Interviewer: The target is the FAD assembly factor SdhE from Bacillota: MNQENTSFEKQKKLIARRNALKLFFVRFPDEDPIFLENLSTKQYEELFDLLLLGKNLEEIKKAILDIA

The starting design is a 93-residue minibinder: SKEEKEIKEEIKEEFKVSVSRIIGLVAAADGDEPPEVHVDEKADALFAGDEAGFRAWVSERFTPSQADKMVDLSQAARFHAMFKLKLRIQALQ

Backbone model:
Amino acid sequence: MNQENTSFEKQKKLIARRNALKLFFVRFPDEDPIFLENLSTKQYEELFDLLLLGKNLEEIKKAILDIA
Amino acid sequence: SKEEKEIKEEIKEEFKVSVSRIIGLVAAADGDEPPEVHVDEKADALFAGDEAGFRAWVSERFTPSQADKMVDLSQAARFHAMFKLKLRIQALQ
Repeated sequence: MNQENTSFEKQKKLIARRNALKLFFVRFPDEDPIFLENLSTKQYEELFDLLLLGKNLEEIKKAILDIA
Repeated sequence: SKEEKEIKEEIKEEFKVSVSRIIGLVAAADGDEPPEVHVDEKADALFAGDEAGFRAWVSERFTPSQADKMVDLSQAARFHAMFKLKLRIQALQ
């Protein structure tokens, strides 16, 4: 079991979350970010890409919170 | 190698699009329109590591608050691009 990889993955998630939330608040400064808590690293990275693509809030919610 | 060079070019082009979009998004949040010229050159230099040149360029054109956001988010995009590049190259092995 590799403890350094697990710590690295936690740091990677924190960085991905920070970056995604920064861009989220640039685009949606008045929106409640509660639905963005506790995402996976991959979901935060996808969120960053979706925000850059100009997707609206409904499209983003659908793409990262499971298919409704 | 040839594959590594092709992957790097793909990631760099994606990054340059991201920088252009970041500048546009930060400017639009304040109701401003972004300049379209020279972004490609400055994003290319930023990918290679020239943060100081990028910061000087945006600082001449945008408010200090906008420039800080543009630099911060563009560096975030660069770190994202570098992680993707590393993973893509590792997958070749």

Where do they meet?

Designer: On a helical surface of the target. From binder helix 1, R21 and I22 rest against target L52, and L25 against target R27. From helix 4, L73, A76 and A77 cover target N19, K22, L23 and F48, while D72 forms a salt bridge with target K22 and H80 a hydrogen bond with target D49. Every structure and outcome here is a computational prediction, with no assay behind it.

Interviewer: What does L25Q do to the binder, given that the leucine lies against target R27?

Designer: The modelled interaction gets weaker, and the variant has no reliable placement on the target. Glutamine puts a polar amide where there was only hydrocarbon, which probably suits this largely nonpolar patch less well. The starting design remains the current lead.

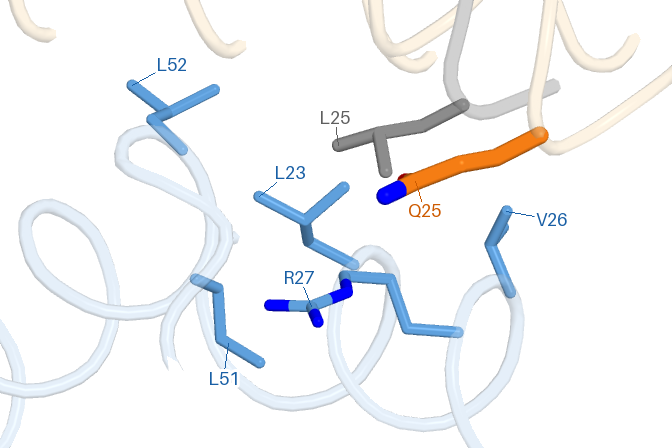
L25Q near target L23, V26, R27, L51 and L52, with the old side chain gray, the new one orange and target residues blue. Each close-up shows one of several predicted models, with close polar atoms joined by dashes; the text goes by what most predictions agree on, which may be fewer bonds.

Interviewer: Binder R21 leans on target L52. How does R21L fare?

Designer: It scores below the current lead, and its docking is uncertain. Leucine against leucine sounds reasonable, but arginine's long reach or charged tip may supply something that a compact hydrophobic group cannot.

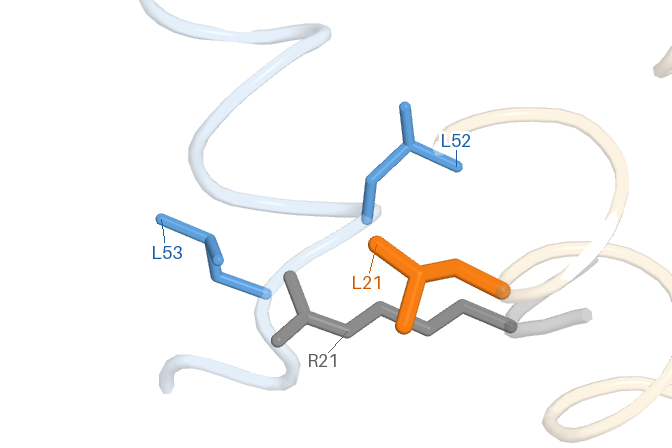
R21L beside target L52 and L53.

Interviewer: And S18Q, at a helix 1 serine that only grazes target L52?

Designer: That underperforms in silico, again without a dependable bound arrangement. The larger side chain might crowd the edge of the interface, though there are no contacts to confirm it. S18 stays.

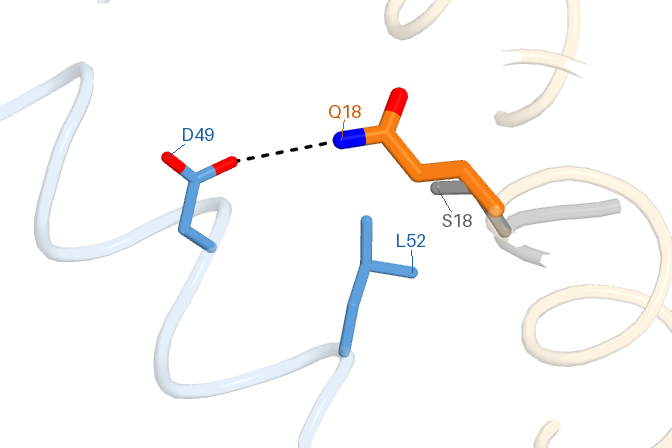
S18Q with target D49 and L52.

Interviewer: What about L25I, back at the leucine that meets target R27?

Designer: The modelled interaction gets stronger, and this variant becomes the current lead. I25 still touches target R27 and also reaches L23 and L52. Isoleucine is hydrophobic like leucine but branches nearer the backbone, which seems to fit better between those residues. Taken with L25Q, this suggests that both nonpolar character and shape count.

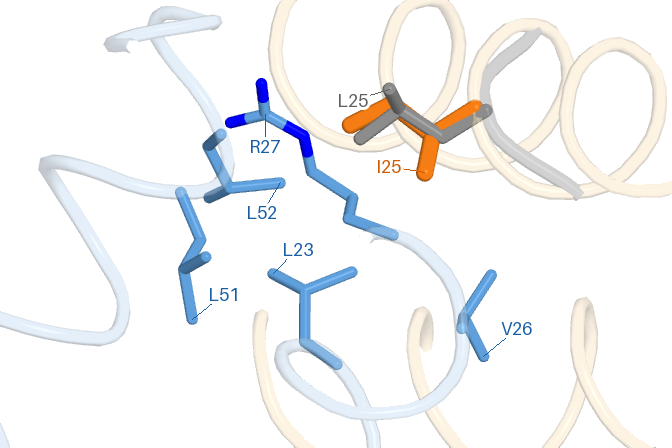
L25I among target L23, V26, R27, L51 and L52.

Interviewer: With I25 in place, binder R21 touches target L52 and L53 and hydrogen-bonds to the L52 backbone. What happens with R21M?

Designer: It scores below the current lead, and the complex cannot be modelled with confidence. Methionine is long and flexible, but it has no charge and cannot donate that hydrogen bond, so a flexible nonpolar chain is apparently not enough.

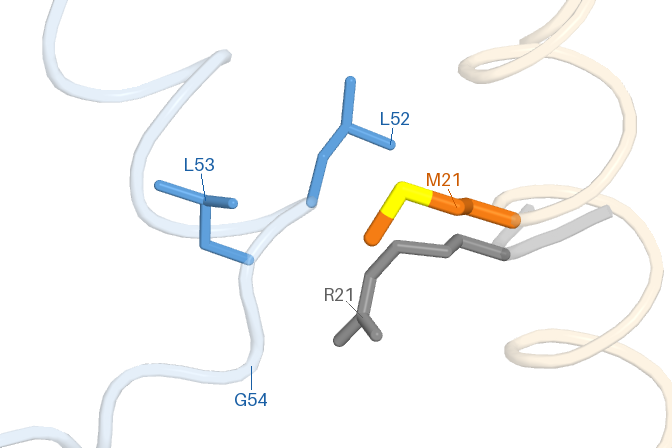
R21M next to target L52, L53 and G54.

Interviewer: On binder helix 4, A77 sits against target F48. How does A77M compare?

Designer: It underperforms in silico. M77 touches the same phenylalanine and finds no new partner. Elsewhere, binder R21 loses its backbone hydrogen bond, L73 leaves target L23, and A76 leaves target N19. Accommodating the long side chain may shift the binder slightly, so alanine stays.

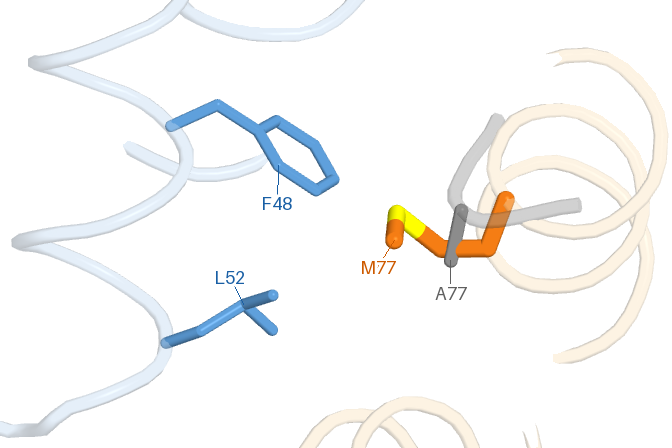
A77M with target F48 and L52.

Interviewer: Suppose the arginine bonded to the target L52 backbone becomes a polar amide, R21Q?

Designer: The modelled interaction weakens, with no trustworthy placement of the binder. Glutamine can donate a hydrogen bond, but it is shorter than arginine and neutral, and either difference could matter.

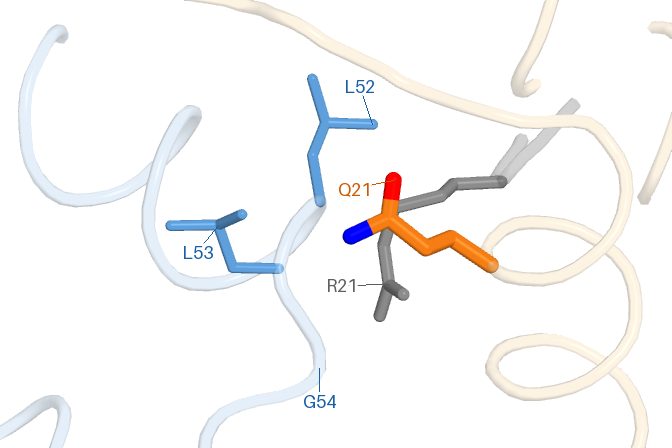
R21Q alongside target L52, L53 and G54.

Interviewer: And R21V, putting a small branched residue at that contact with target L52 and L53?

Designer: This too scores below the current lead and leaves the binding geometry unresolved. Valine offers neither reach nor a polar tip, and it is less favorable in a helix. The shared explanation for the mutations at this position is probably the loss of arginine's combined length and charge.

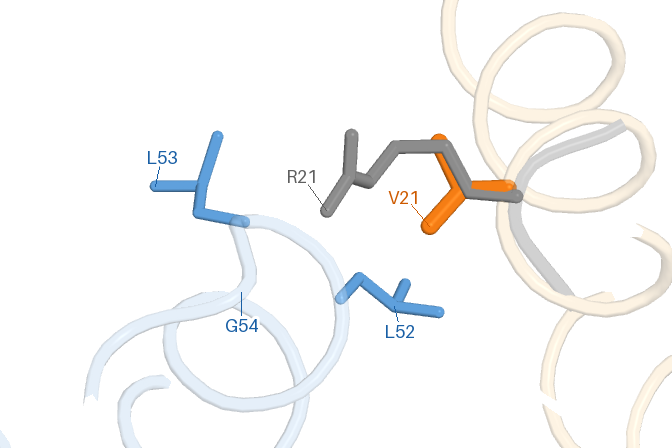
R21V facing target L52, L53 and G54.

Interviewer: One variant combines F79E and K86H on helix 4. Binder F79 lies against target I15, while K86 has no consistent partner. What is the result?

Designer: The modelled interaction gets much stronger, and both mutations join L25I in the current lead. E79 forms a salt bridge with target R18 and a hydrogen bond with N19, while H86 has no consistent contact. Binder L73 gains target V26 and H80 gains F48, although R21 loses its backbone hydrogen bond and A29 its contact with target V26. Glutamate plausibly drives the gain by satisfying polar neighbors that phenylalanine cannot, but neither mutation appears alone, so the credit stays shared.

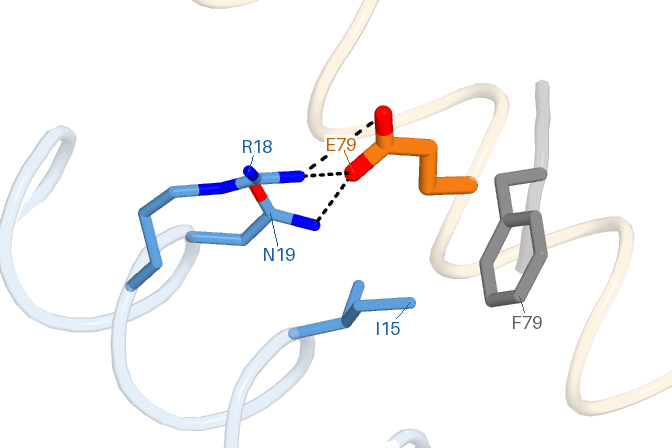
F79E with target I15, R18 and N19.

Interviewer: Binder H80 now nestles against target E45 and F48 and hydrogen-bonds to D49. What does H80Y do?

Designer: It scores far below the current lead. Y80 keeps the packing but loses the bond to D49. Also gone are the salt bridge from binder K84 to D49, the bond from E79 to target N19, and the contact of A77 with F48, though R21 regains its backbone bond. The longer ring probably cannot place its hydroxyl where histidine places its nitrogen, and it may displace its neighbors.

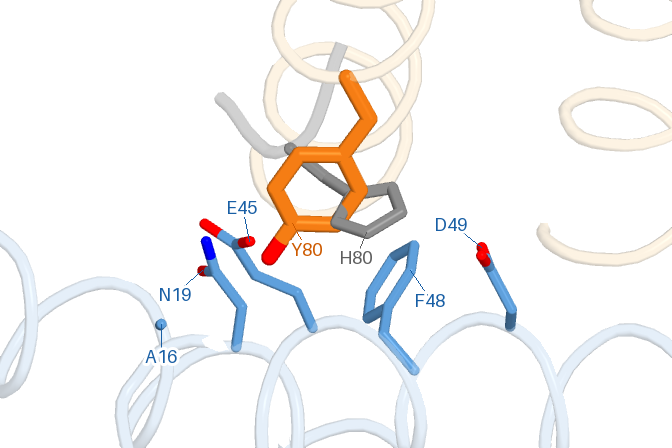
H80Y amid target A16, N19, E45, F48 and D49.

Interviewer: What about A77Y with E79Q? The alanine touches target F48, and the glutamate engages target R18 and N19.

Designer: The pair underperforms by a wide margin in silico. Y77 reaches target L52 as well as F48, but Q79 holds no lasting contact, and binder D72, L73 and H80 each lose some packing. Removing the charge opposite R18 and inserting a bulky ring could both hurt, and this variant cannot separate them.

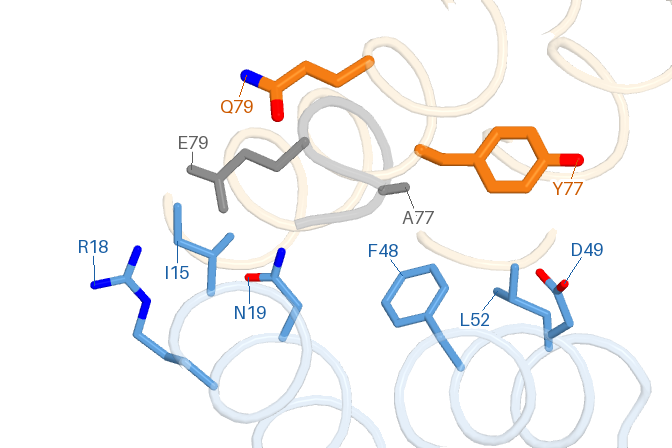
A77Y and E79Q with target I15, R18, N19, F48, D49 and L52.

Interviewer: Farther along helix 4, binder L87 makes no regular contact with the target. How does L87D do?

Designer: It outperforms the current lead in silico and takes its place. D87 forms a salt bridge with target K12, and binder F83 picks up target F8. There are costs, since D87 sits near the like-charged target E45 and binder K84 loses its bridge to D49. Extending the interface toward K12 and F8 appears to outweigh them.

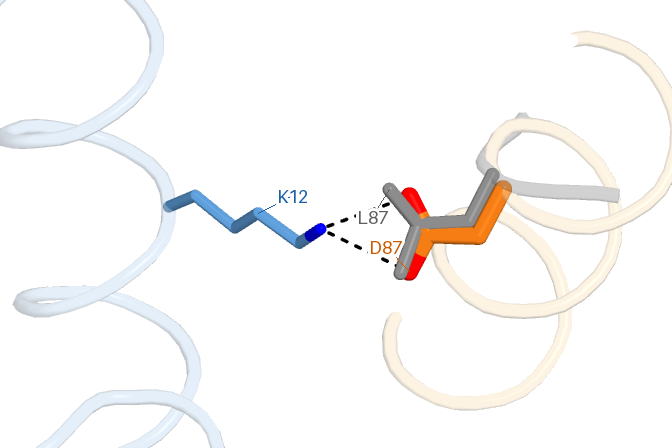
L87D and target K12.

Interviewer: In this background, binder R21 rests on target L52 without the backbone hydrogen bond. What does R21Q do here?

Designer: The modelled interaction gets much weaker. Q21 only brushes L52. Binder I22 loses L52, I25 loses target R27, and the A76 backbone loses a hydrogen bond to target N19. New contacts from binder V17, A29 and K84 do not compensate. Arginine's value therefore seems to go beyond its hydrogen bond, perhaps by helping to seat helix 1.

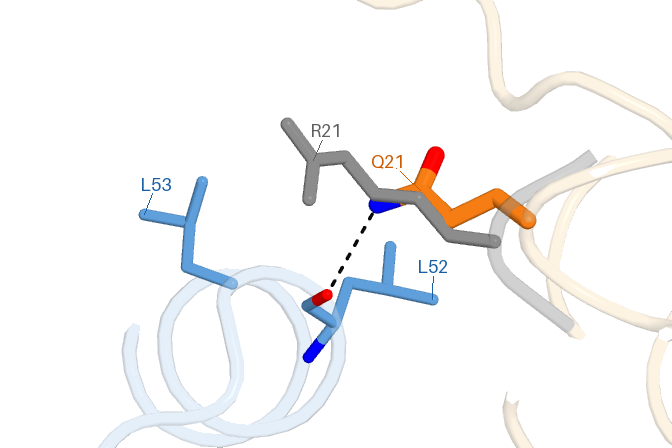
R21Q beside target L52 and L53.

Interviewer: Consider I22D together with H80K. Binder I22 contacts target L52, and H80 has target E45, F48 and D49.

Designer: That variant scores far below the current lead, and no convincing complex emerges. Aspartate would put a charge against a leucine, while lysine would give up the ring that lies on F48. Either or both could be responsible.

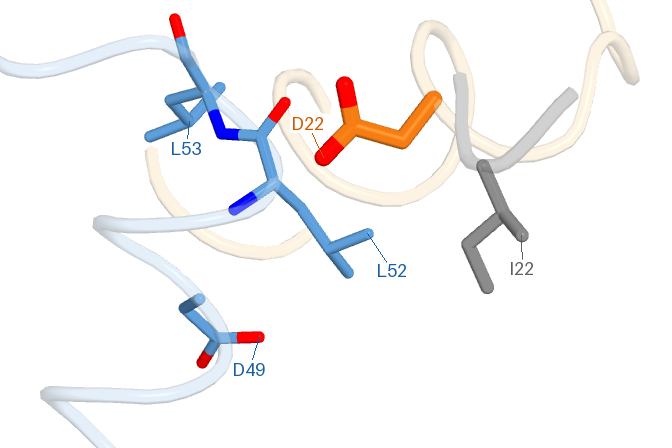
I22D, with the variant overlaid on the earlier design's pose, near target D49, L52 and L53.

Interviewer: What if that histidine changes by H80R, paired with H86M? Binder H86 touches target F8 in the current lead.

Designer: The modelled interaction is essentially unchanged, so neither mutation is kept. R80 preserves the packing with target E45 and F48 and forms salt bridges with E45 and D49, while M86 still meets F8. Losing the contact of binder R21 with target L52 and the A76 backbone bond to N19 may offset those bridges. Arginine looks tolerable, at least in this pairing, perhaps because it still engages D49 where tyrosine does not.

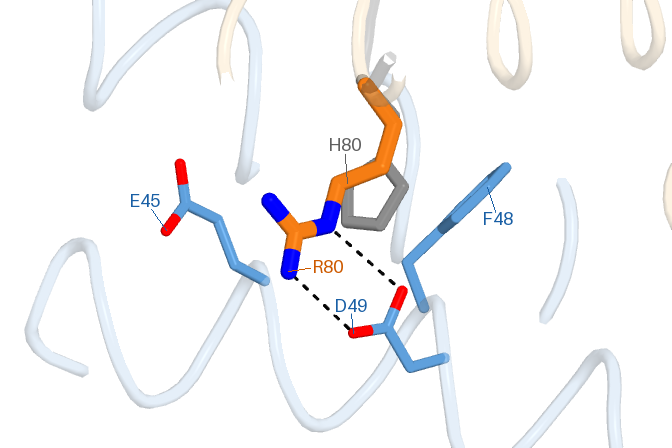
H80R with target E45, F48 and D49.

Interviewer: How does A77L compare, at the alanine against target F48?

Designer: It scores about level with the current lead, which keeps A77. L77 contacts F48, binder K84 recovers its bridge to target D49, and I25 loses target L52. So a larger residue can fit here, but it brings no net benefit. The contacts do not clearly explain why leucine is tolerated and methionine is not, and both shape and background differ.

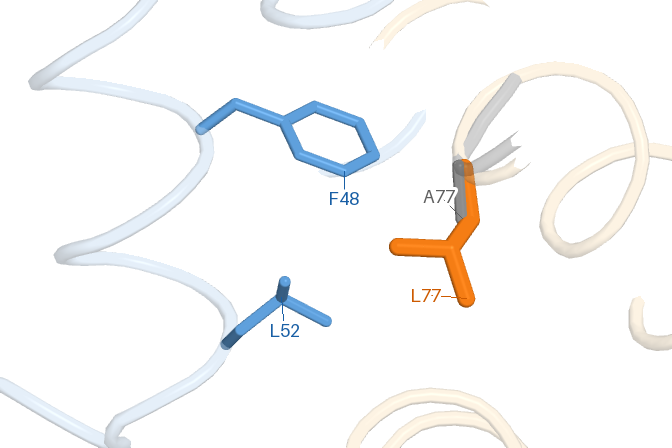
A77L next to target F48 and L52.

Interviewer: And D72W with A76L? Binder D72 lies against target K22 and forms a salt bridge with it. A76 touches target N19 and F48, with its backbone hydrogen-bonded to N19.

Designer: This variant underperforms heavily in silico. W72 still touches K22, but the salt bridge is gone. L76 keeps alanine's contacts and adds K22, while binder L73 loses its hold on that lysine. The missing charge pair, crowding around K22, or both could explain the drop.

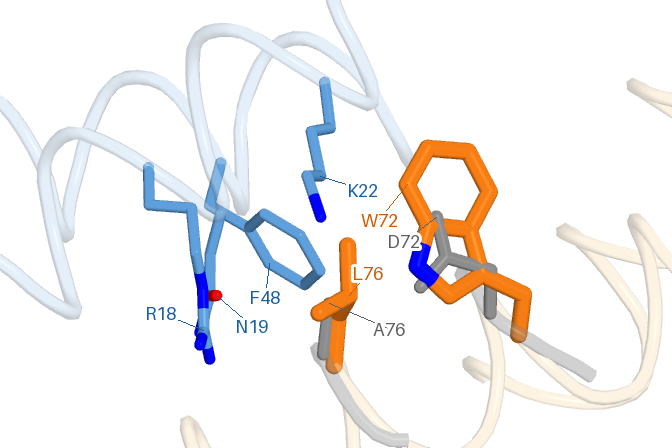
D72W and A76L with target R18, N19, K22 and F48.

Interviewer: Which design comes out best overall?

Designer: The one carrying L25I, F79E, K86H and L87D. It scores far above the starting design, and its interface is predicted with confidence. Its sequence is: SKEEKEIKEEIKEEFKVSVSRIIGIVAAADGDEPPEVHVDEKADALFAGDEAGFRAWVSERFTPSQADKMVDLSQAAREHAMFKLHDRIQALQ

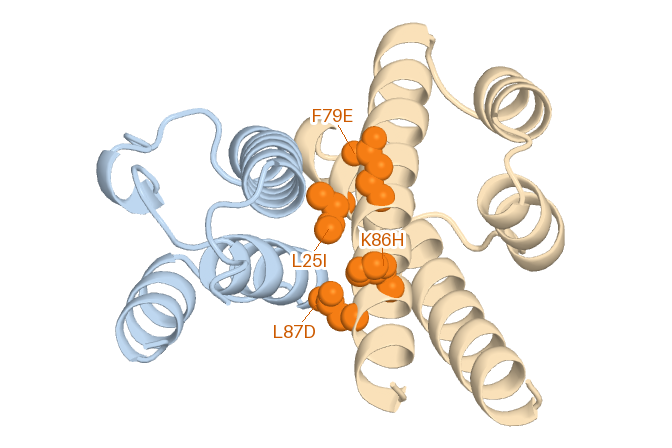
The whole final complex, with the target pale blue, the binder pale orange and side chains that differ from the start as orange spheres.

Interviewer: What does this target want from a binder?

Designer: On helix 1, the predictions favor hydrophobic side chains at I22 and I25, covering target L52 and, from position 25, L23 and R27. They also favor arginine at 21, where leucine, methionine, glutamine and valine all score lower, and serine over glutamine at 18.

On helix 4, they favor a compact nonpolar center of L73, A76 and A77 against target L23, V26 and F48, with F83 and H86 extending the packing to target F8. Around it, binder acids face target bases: D72 with K22, E79 with R18, and D87 with K12. Position 80 seems to need a side chain that both lies against target F48 and bonds to D49, as histidine does and arginine can.

The predictions argue against glutamine at 25, methionine at 77 and tyrosine at 80. With less certainty, because the mutations come in pairs, they also argue against a charge at 22, lysine at 80, leucine at 76, tyrosine at 77, and removing the acid at 72 or 79.